# Substitutions in a minibinder against a Halorubrum reverse transcriptase-like protein

The target is a reverse transcriptase-like protein from an unclassified Halorubrum, possibly a single domain of it.

Target sequence: MLHLATDVSYEHPVVSCGYVLTKATGGSERLIEMGSRVFNTEHDDRDIEWGSARGEYRALITGVRAALDYDESAILCHVDHQSLVTAVRHVCRDDYESYFRHALMSFLGRFDEWRISRVNRGRNEAAHTQARAGLKASQEYLDTEAMEAP

Starting binder: SDLSPAERLEARRRAVREGADEMMAELKRQGIDDQMAKYDLDEELEQARMAGGMPDRVEEARRAVYARHPQLAPALSPVFDRLVARLRALNQ

All structures are modelled, and whether a substitution strengthens, weakens or maintains binding is decided by computation rather than measurement.

Step 1. E46P changes helix 2 of the starting binder, which is the first template (the best design so far). This template cannot be placed reliably on the target, so the glutamate's contacts are unknown. The variant is predicted to bind worse and is dropped. Its placement is also uncertain, but proline lacks a backbone NH and may disturb the helix.

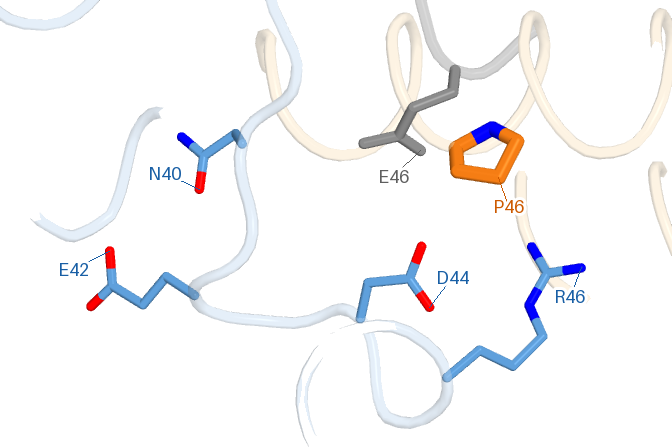
E46P is shown with target N40, E42, D44 and R46, with the old side chain in gray, the new one in orange and target residues in blue. These views use one predicted model apiece and draw its polar contacts as dashes; the text follows the consensus of the predictions, so the two can differ.

Step 2. M36K puts a positive charge in place of a helix 2 methionine whose partners are likewise unknown. The substitution is predicted to be deleterious, and the template stays. The variant has no dependable binding mode either, so contacts cannot explain the result.

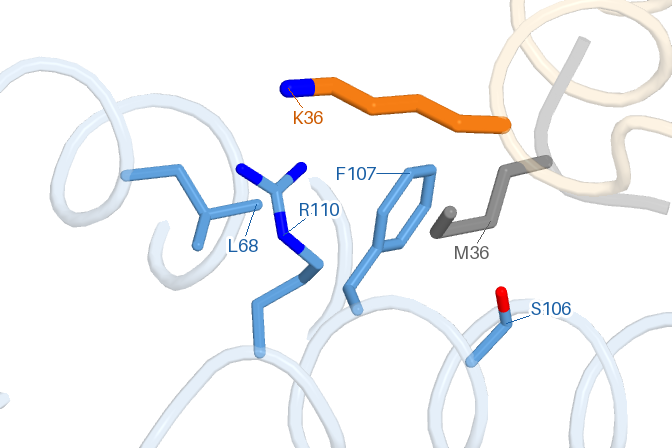
M36K is shown with target L68, S106, F107 and R110.

Step 3. D40Q turns a helix 2 aspartate, again with no assignable contacts, into a longer, neutral amide. Predicted binding is worse, so D40 is kept. The complex remains ill-defined, and a need for negative charge here is only a guess.

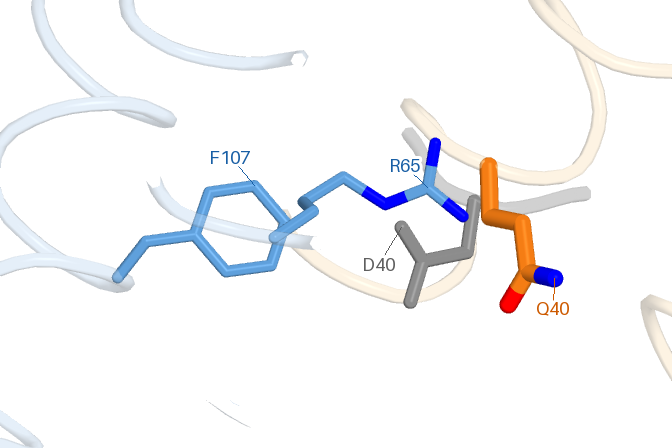
D40Q is shown with target R65 and F107.

Step 4. E43D shortens a helix 2 glutamate of unknown contacts while keeping its charge. This design is predicted to bind better and becomes the template. It has a defined position on the target, with binder D43 forming salt bridges to target R37 and R65 and resting against R37 and F39. The shorter side chain probably holds the carboxylate at a more suitable distance from these arginines.

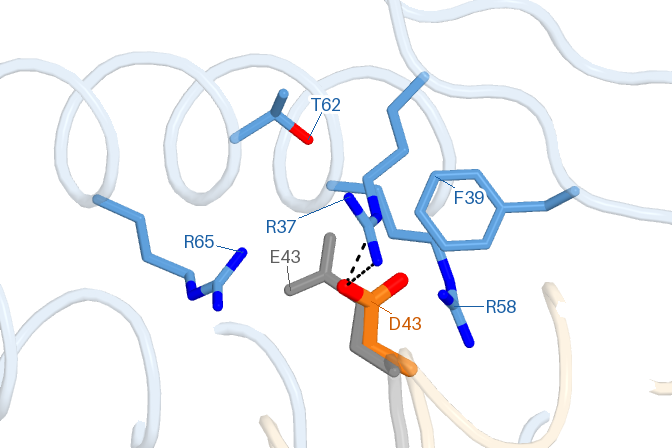
E43D is shown with target R37, F39, R58, T62 and R65.

Step 5. L3E, Y39P and D43R are made together. Binder L3, in a loop, has no lasting target contact. In helix 2, Y39 lies against target I61, R65, Y99, F100, A103 and F107, with a backbone hydrogen bond to Y99, while binder D43 pairs with target R37 and R65. The combination is predicted to be strongly deleterious and is discarded. The binder can no longer be placed reliably. Proline removes the aromatic ring and may bend the helix, and arginine would face like charges, but the effects cannot be separated.

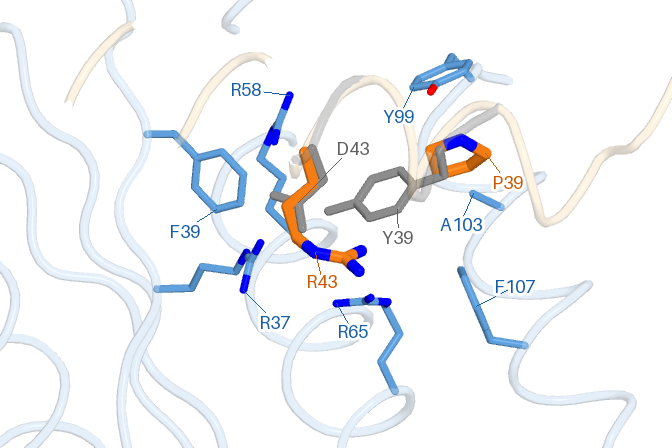
Y39P and D43R are laid onto the template's pose, with target R37, F39, R58, R65, Y99, A103 and F107.

Step 6. Y39N alone replaces the tyrosine that covers the largely nonpolar patch around target I61, F100 and F107. The variant is predicted to bind far worse, so Y39 stays. No trustworthy binding mode remains, probably because a small polar amide cannot cover this surface as the ring does.

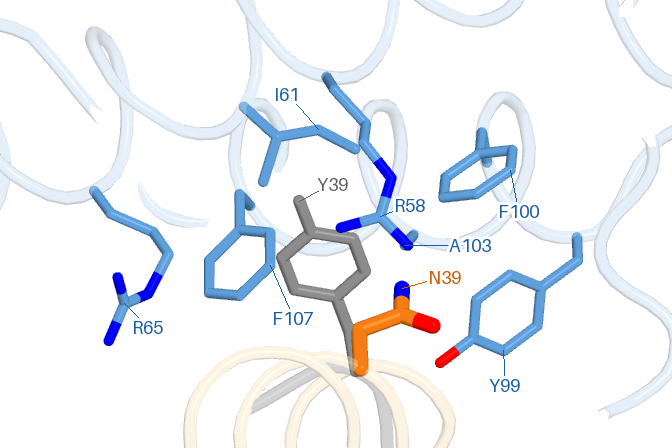
Y39N is laid onto the template's pose, with target R58, I61, R65, Y99, F100, A103 and F107.

Step 7. M36E changes a methionine that, in the current template, leans on target S106, F107 and R110. The substitution is predicted to be neutral and is not adopted. Glutamate still touches S106 and F107, hydrogen-bonds to S106 and forms a salt bridge with R110. These polar gains may offset the loss of methionine's nonpolar bulk. Repulsion from target R110 could also explain the lysine result in step 2, although that came from a different template.

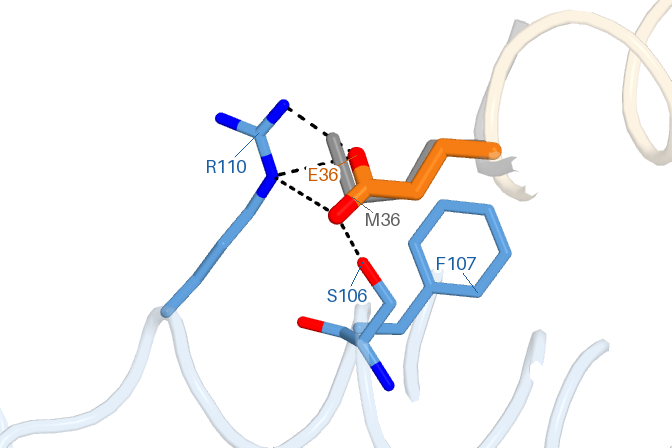
M36E is shown with target S106, F107 and R110.

Step 8. P5V, D42E and E44L are combined. Binder P5, in helix 1, makes no consistent contact. In helix 2, D42 forms salt bridges with target R46 and R58, and binder E44 pairs with target R37. The set is predicted to be deleterious, leaving the template as it is. The variant's placement is uncertain. Lengthening one acid and removing another may upset the pairing with the arginines, though no single substitution can be blamed.

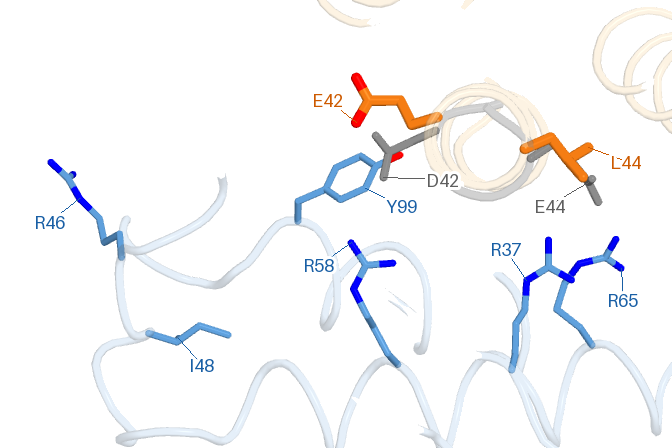
D42E and E44L are shown with target R37, R46, I48, R58, R65 and Y99.

Step 9. M54N replaces a loop methionine that has no persistent partner on the target. Predicted binding is about the same, and M54 is retained. Asparagine only grazes target E145, which suggests that this position is peripheral.

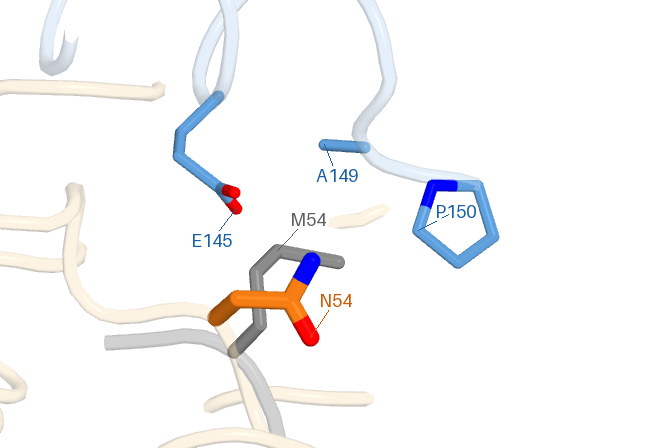
M54N is shown with target E145, A149 and P150.

Step 10. R68Y alters a helix 3 arginine that forms a salt bridge with target D69 but sits near the like charge of target R65. The change is predicted to be neutral, so R68 remains. Tyrosine lies against R65 and hydrogen-bonds to D69, while binder Y39 loses its contact with R65 and binder D43 loses its salt bridge to it. Those losses may cancel the relief of repulsion.

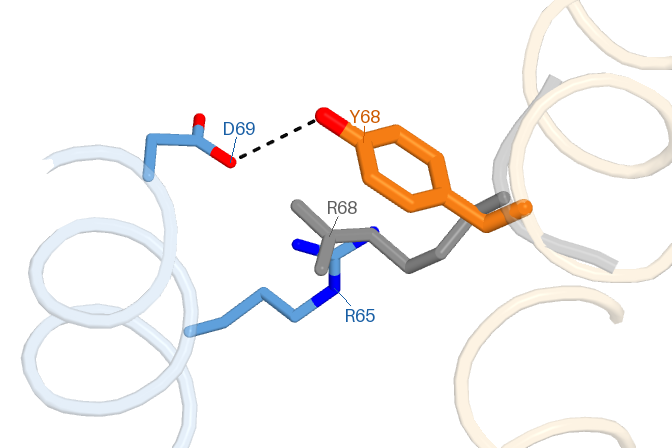
R68Y is shown with target R65 and D69.

Step 11. P5D places an acid early in helix 1, where proline has no stable contact. The variant is predicted to bind about as well as the template and is not carried forward. Aspartate merely brushes target A149, apparently too little to matter.

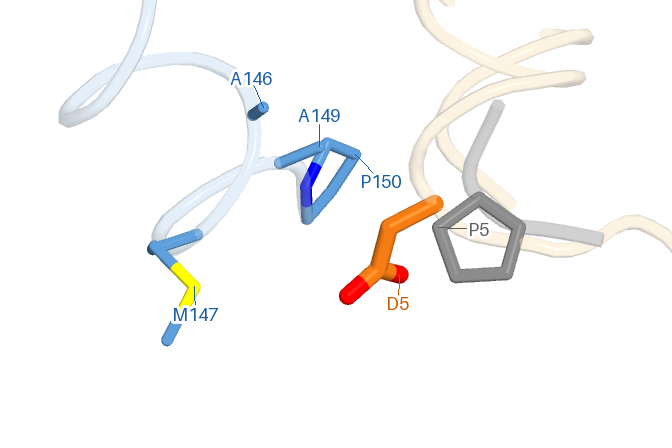
P5D is shown with target A146, M147, A149 and P150.

Step 12. Y39L offers an aliphatic side chain in place of the ring that meets target I61, R65, Y99, F100, A103 and F107. Much worse binding is predicted, and tyrosine is kept. As with asparagine, the binder loses its defined position. Hydrophobicity alone seems insufficient, and the patch probably needs tyrosine's size, flat shape or hydroxyl.

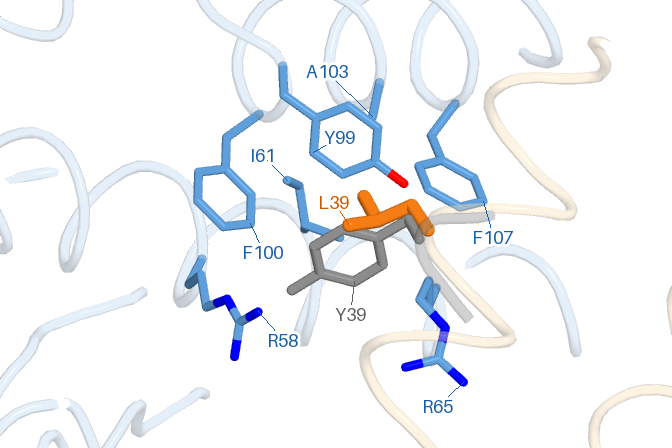
Y39L is laid onto the template's pose, with target R58, I61, R65, Y99, F100, A103 and F107.

Step 13. A6R and R17K in helix 1 accompany K38V in helix 2. Binder A6 has no regular contact, R17 lightly touches target H43 and D45, and binder K38 makes a backbone hydrogen bond to target Y99. Together they are predicted to be beneficial, and all three enter the template. R6 still has no regular partner, K17 skims target H43, and V38 packs against target Y99. Binder Y39 also gains a hydrogen bond to target R58. Better seating of helix 2 is a plausible cause, but none of the substitutions is tested alone.

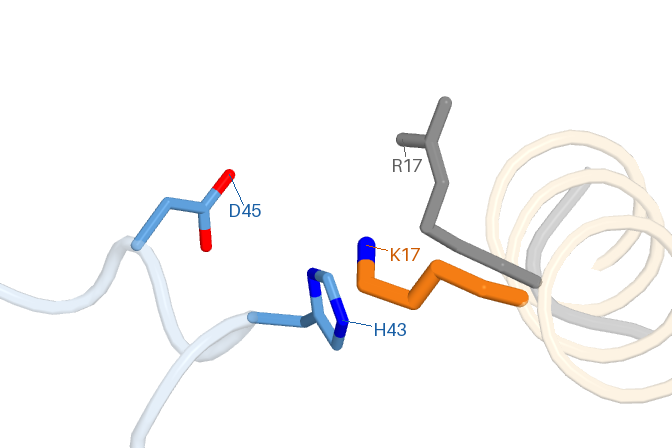
R17K is shown with target H43 and D45.

Step 14. E46N replaces a helix 2 glutamate that hydrogen-bonds to the backbone of target N40. The design is predicted to bind far better and takes over as the template. Asparagine keeps that bond and adds packing against target F39. Binder D42 gains a hydrogen bond to target Y99, and binder R49 gains bonds to target N40, including its backbone, although binder R68 loses its salt bridge with target D69. A short, neutral amide probably fits closer to this target strand than glutamate, without the backbone strain expected of proline.

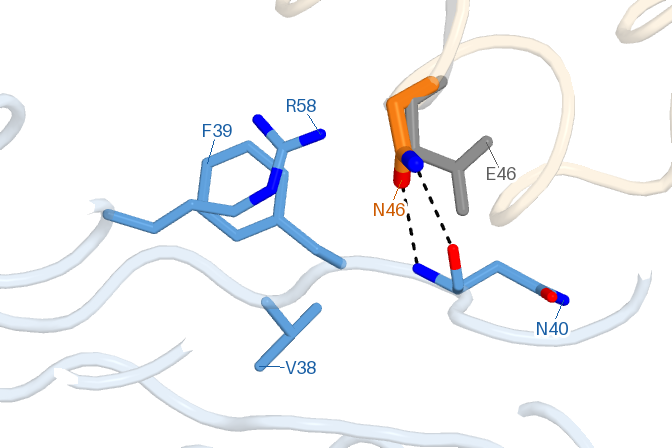
E46N is shown with target V38, F39, N40 and R58.

Step 15. R49K changes a helix 2 arginine that hydrogen-bonds to the backbone of target N40 and E42, also bonds to and lies against the N40 side chain, and pairs with target D44. The substitution is predicted to be beneficial and joins the template. Lysine keeps all of this except the side-chain hydrogen bond to N40. Elsewhere, binder R13 gains a salt bridge with target E42, and binder M50 loses contact with target F39. The slimmer cation may fit the target loop more easily.

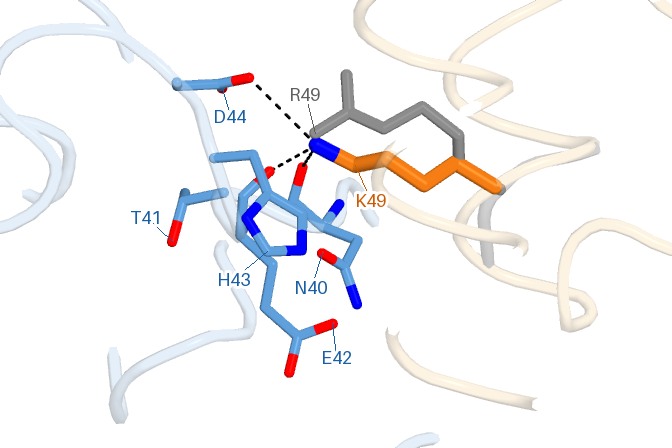
R49K is shown with target N40, T41, E42, H43 and D44.

Step 16. R12S removes a helix 1 arginine with no sustained target contact. The predicted effect is neutral, and the template is unchanged. Serine does not engage the target either. Binder E10 gains a backbone hydrogen bond to target H43, seemingly with little consequence.

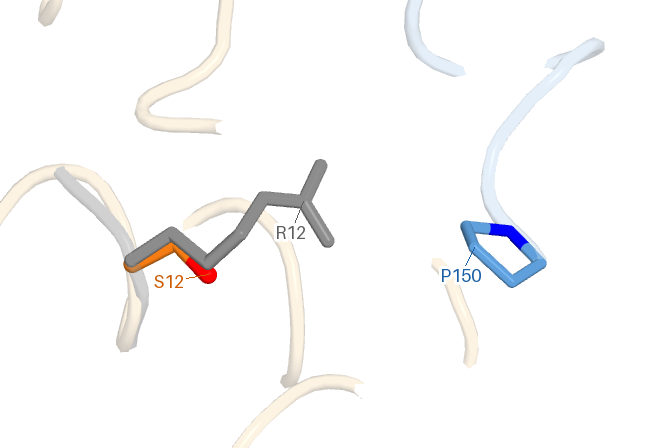
R12S is shown with target P150.

Step 17. A51Q enlarges a helix 2 alanine that makes a backbone hydrogen bond to target Y141. The variant is predicted to bind about equally well, so A51 stays. Glutamine rests against Y141 in place of that bond, which looks like an even exchange.

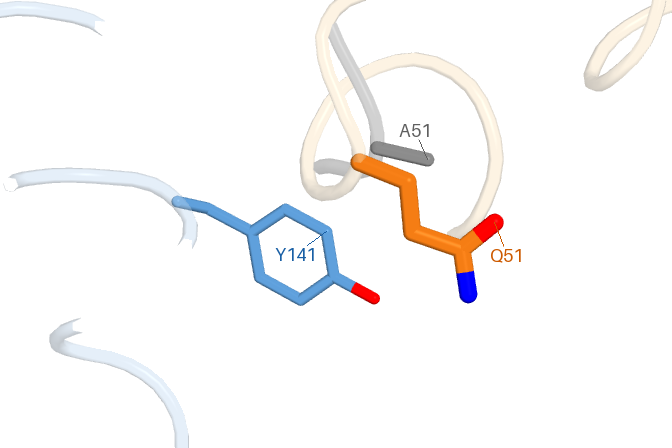
A51Q is shown with target Y141.

Step 18. R13N and R14F in helix 1 are combined with M50D in helix 2. Binder R13 pairs with target E42, R14 lies against target H43, and M50 nestles among target V14, V38, N40, S138 and L142. The set is predicted to be strongly deleterious and is rejected. The binder shifts: N13 only grazes target H43, F14 has no lasting contact, and D50 hydrogen-bonds to H43 instead of filling the methionine's site. New contacts form elsewhere, but binder K17, M24 and D43 lose their packing against target H43, Y99 and F39, respectively. Putting a charge in a mostly nonpolar site is a likely cause, though losing the arginines may contribute.

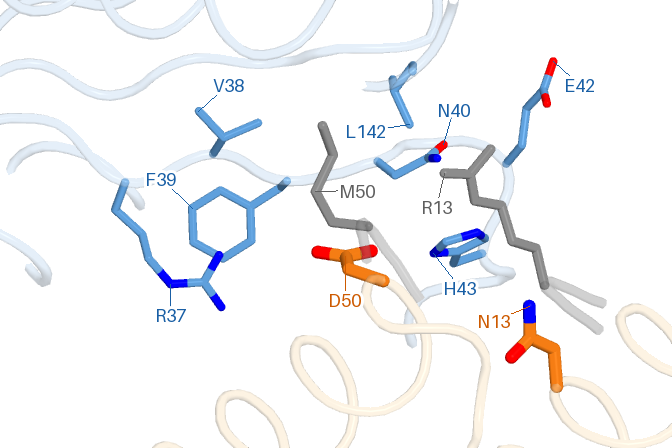
M50D and R13N are shown with target R37, V38, F39, N40, E42, H43 and L142.

The best design is the template from step 15, which carries A6R, R17K, K38V, E43D, E46N and R49K. It is predicted to bind far better than the starting binder, and its interface is modelled with confidence.

Final binder: SDLSPRERLEARRRAVKEGADEMMAELKRQGIDDQMAVYDLDDELNQAKMAGGMPDRVEEARRAVYARHPQLAPALSPVFDRLVARLRALNQ

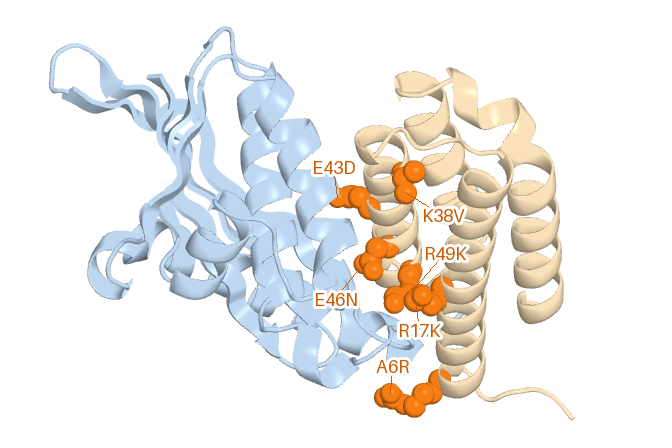
The whole final complex is shown with the target in pale blue, the binder in pale orange and the side chains that differ from the start as orange spheres.

The predictions favor a binder whose helix 2 carries most of the interface, with acids set between two packing sites. At binder position 39 they favor tyrosine, which covers target I61, Y99, F100, A103 and F107 and hydrogen-bonds to R58. At position 50, methionine fills the site around target V14, V38 and L142, although its importance is inferred from a combined change. Between them, binder D40, D42, D43 and E44 pair with the cluster of target R37, R58 and R65, with aspartate preferred to glutamate at 43. Along target F39 to D44, the favored binder residues are asparagine at 46 and lysine at 49, both bonding to target backbone, with support from helix 1 residues R13, R14 and K17.

Binder position 36 accepts methionine or glutamate, and the single substitutions at 5, 12, 51, 54 and 68 leave predicted binding about the same. The predictions disfavor smaller side chains at 39, proline within helix 2, lysine at 36 and glutamine at 40. Less certainly, because they were tried only in combinations, they also disfavor arginine at 43, glutamate at 42, leucine at 44 and aspartate at 50.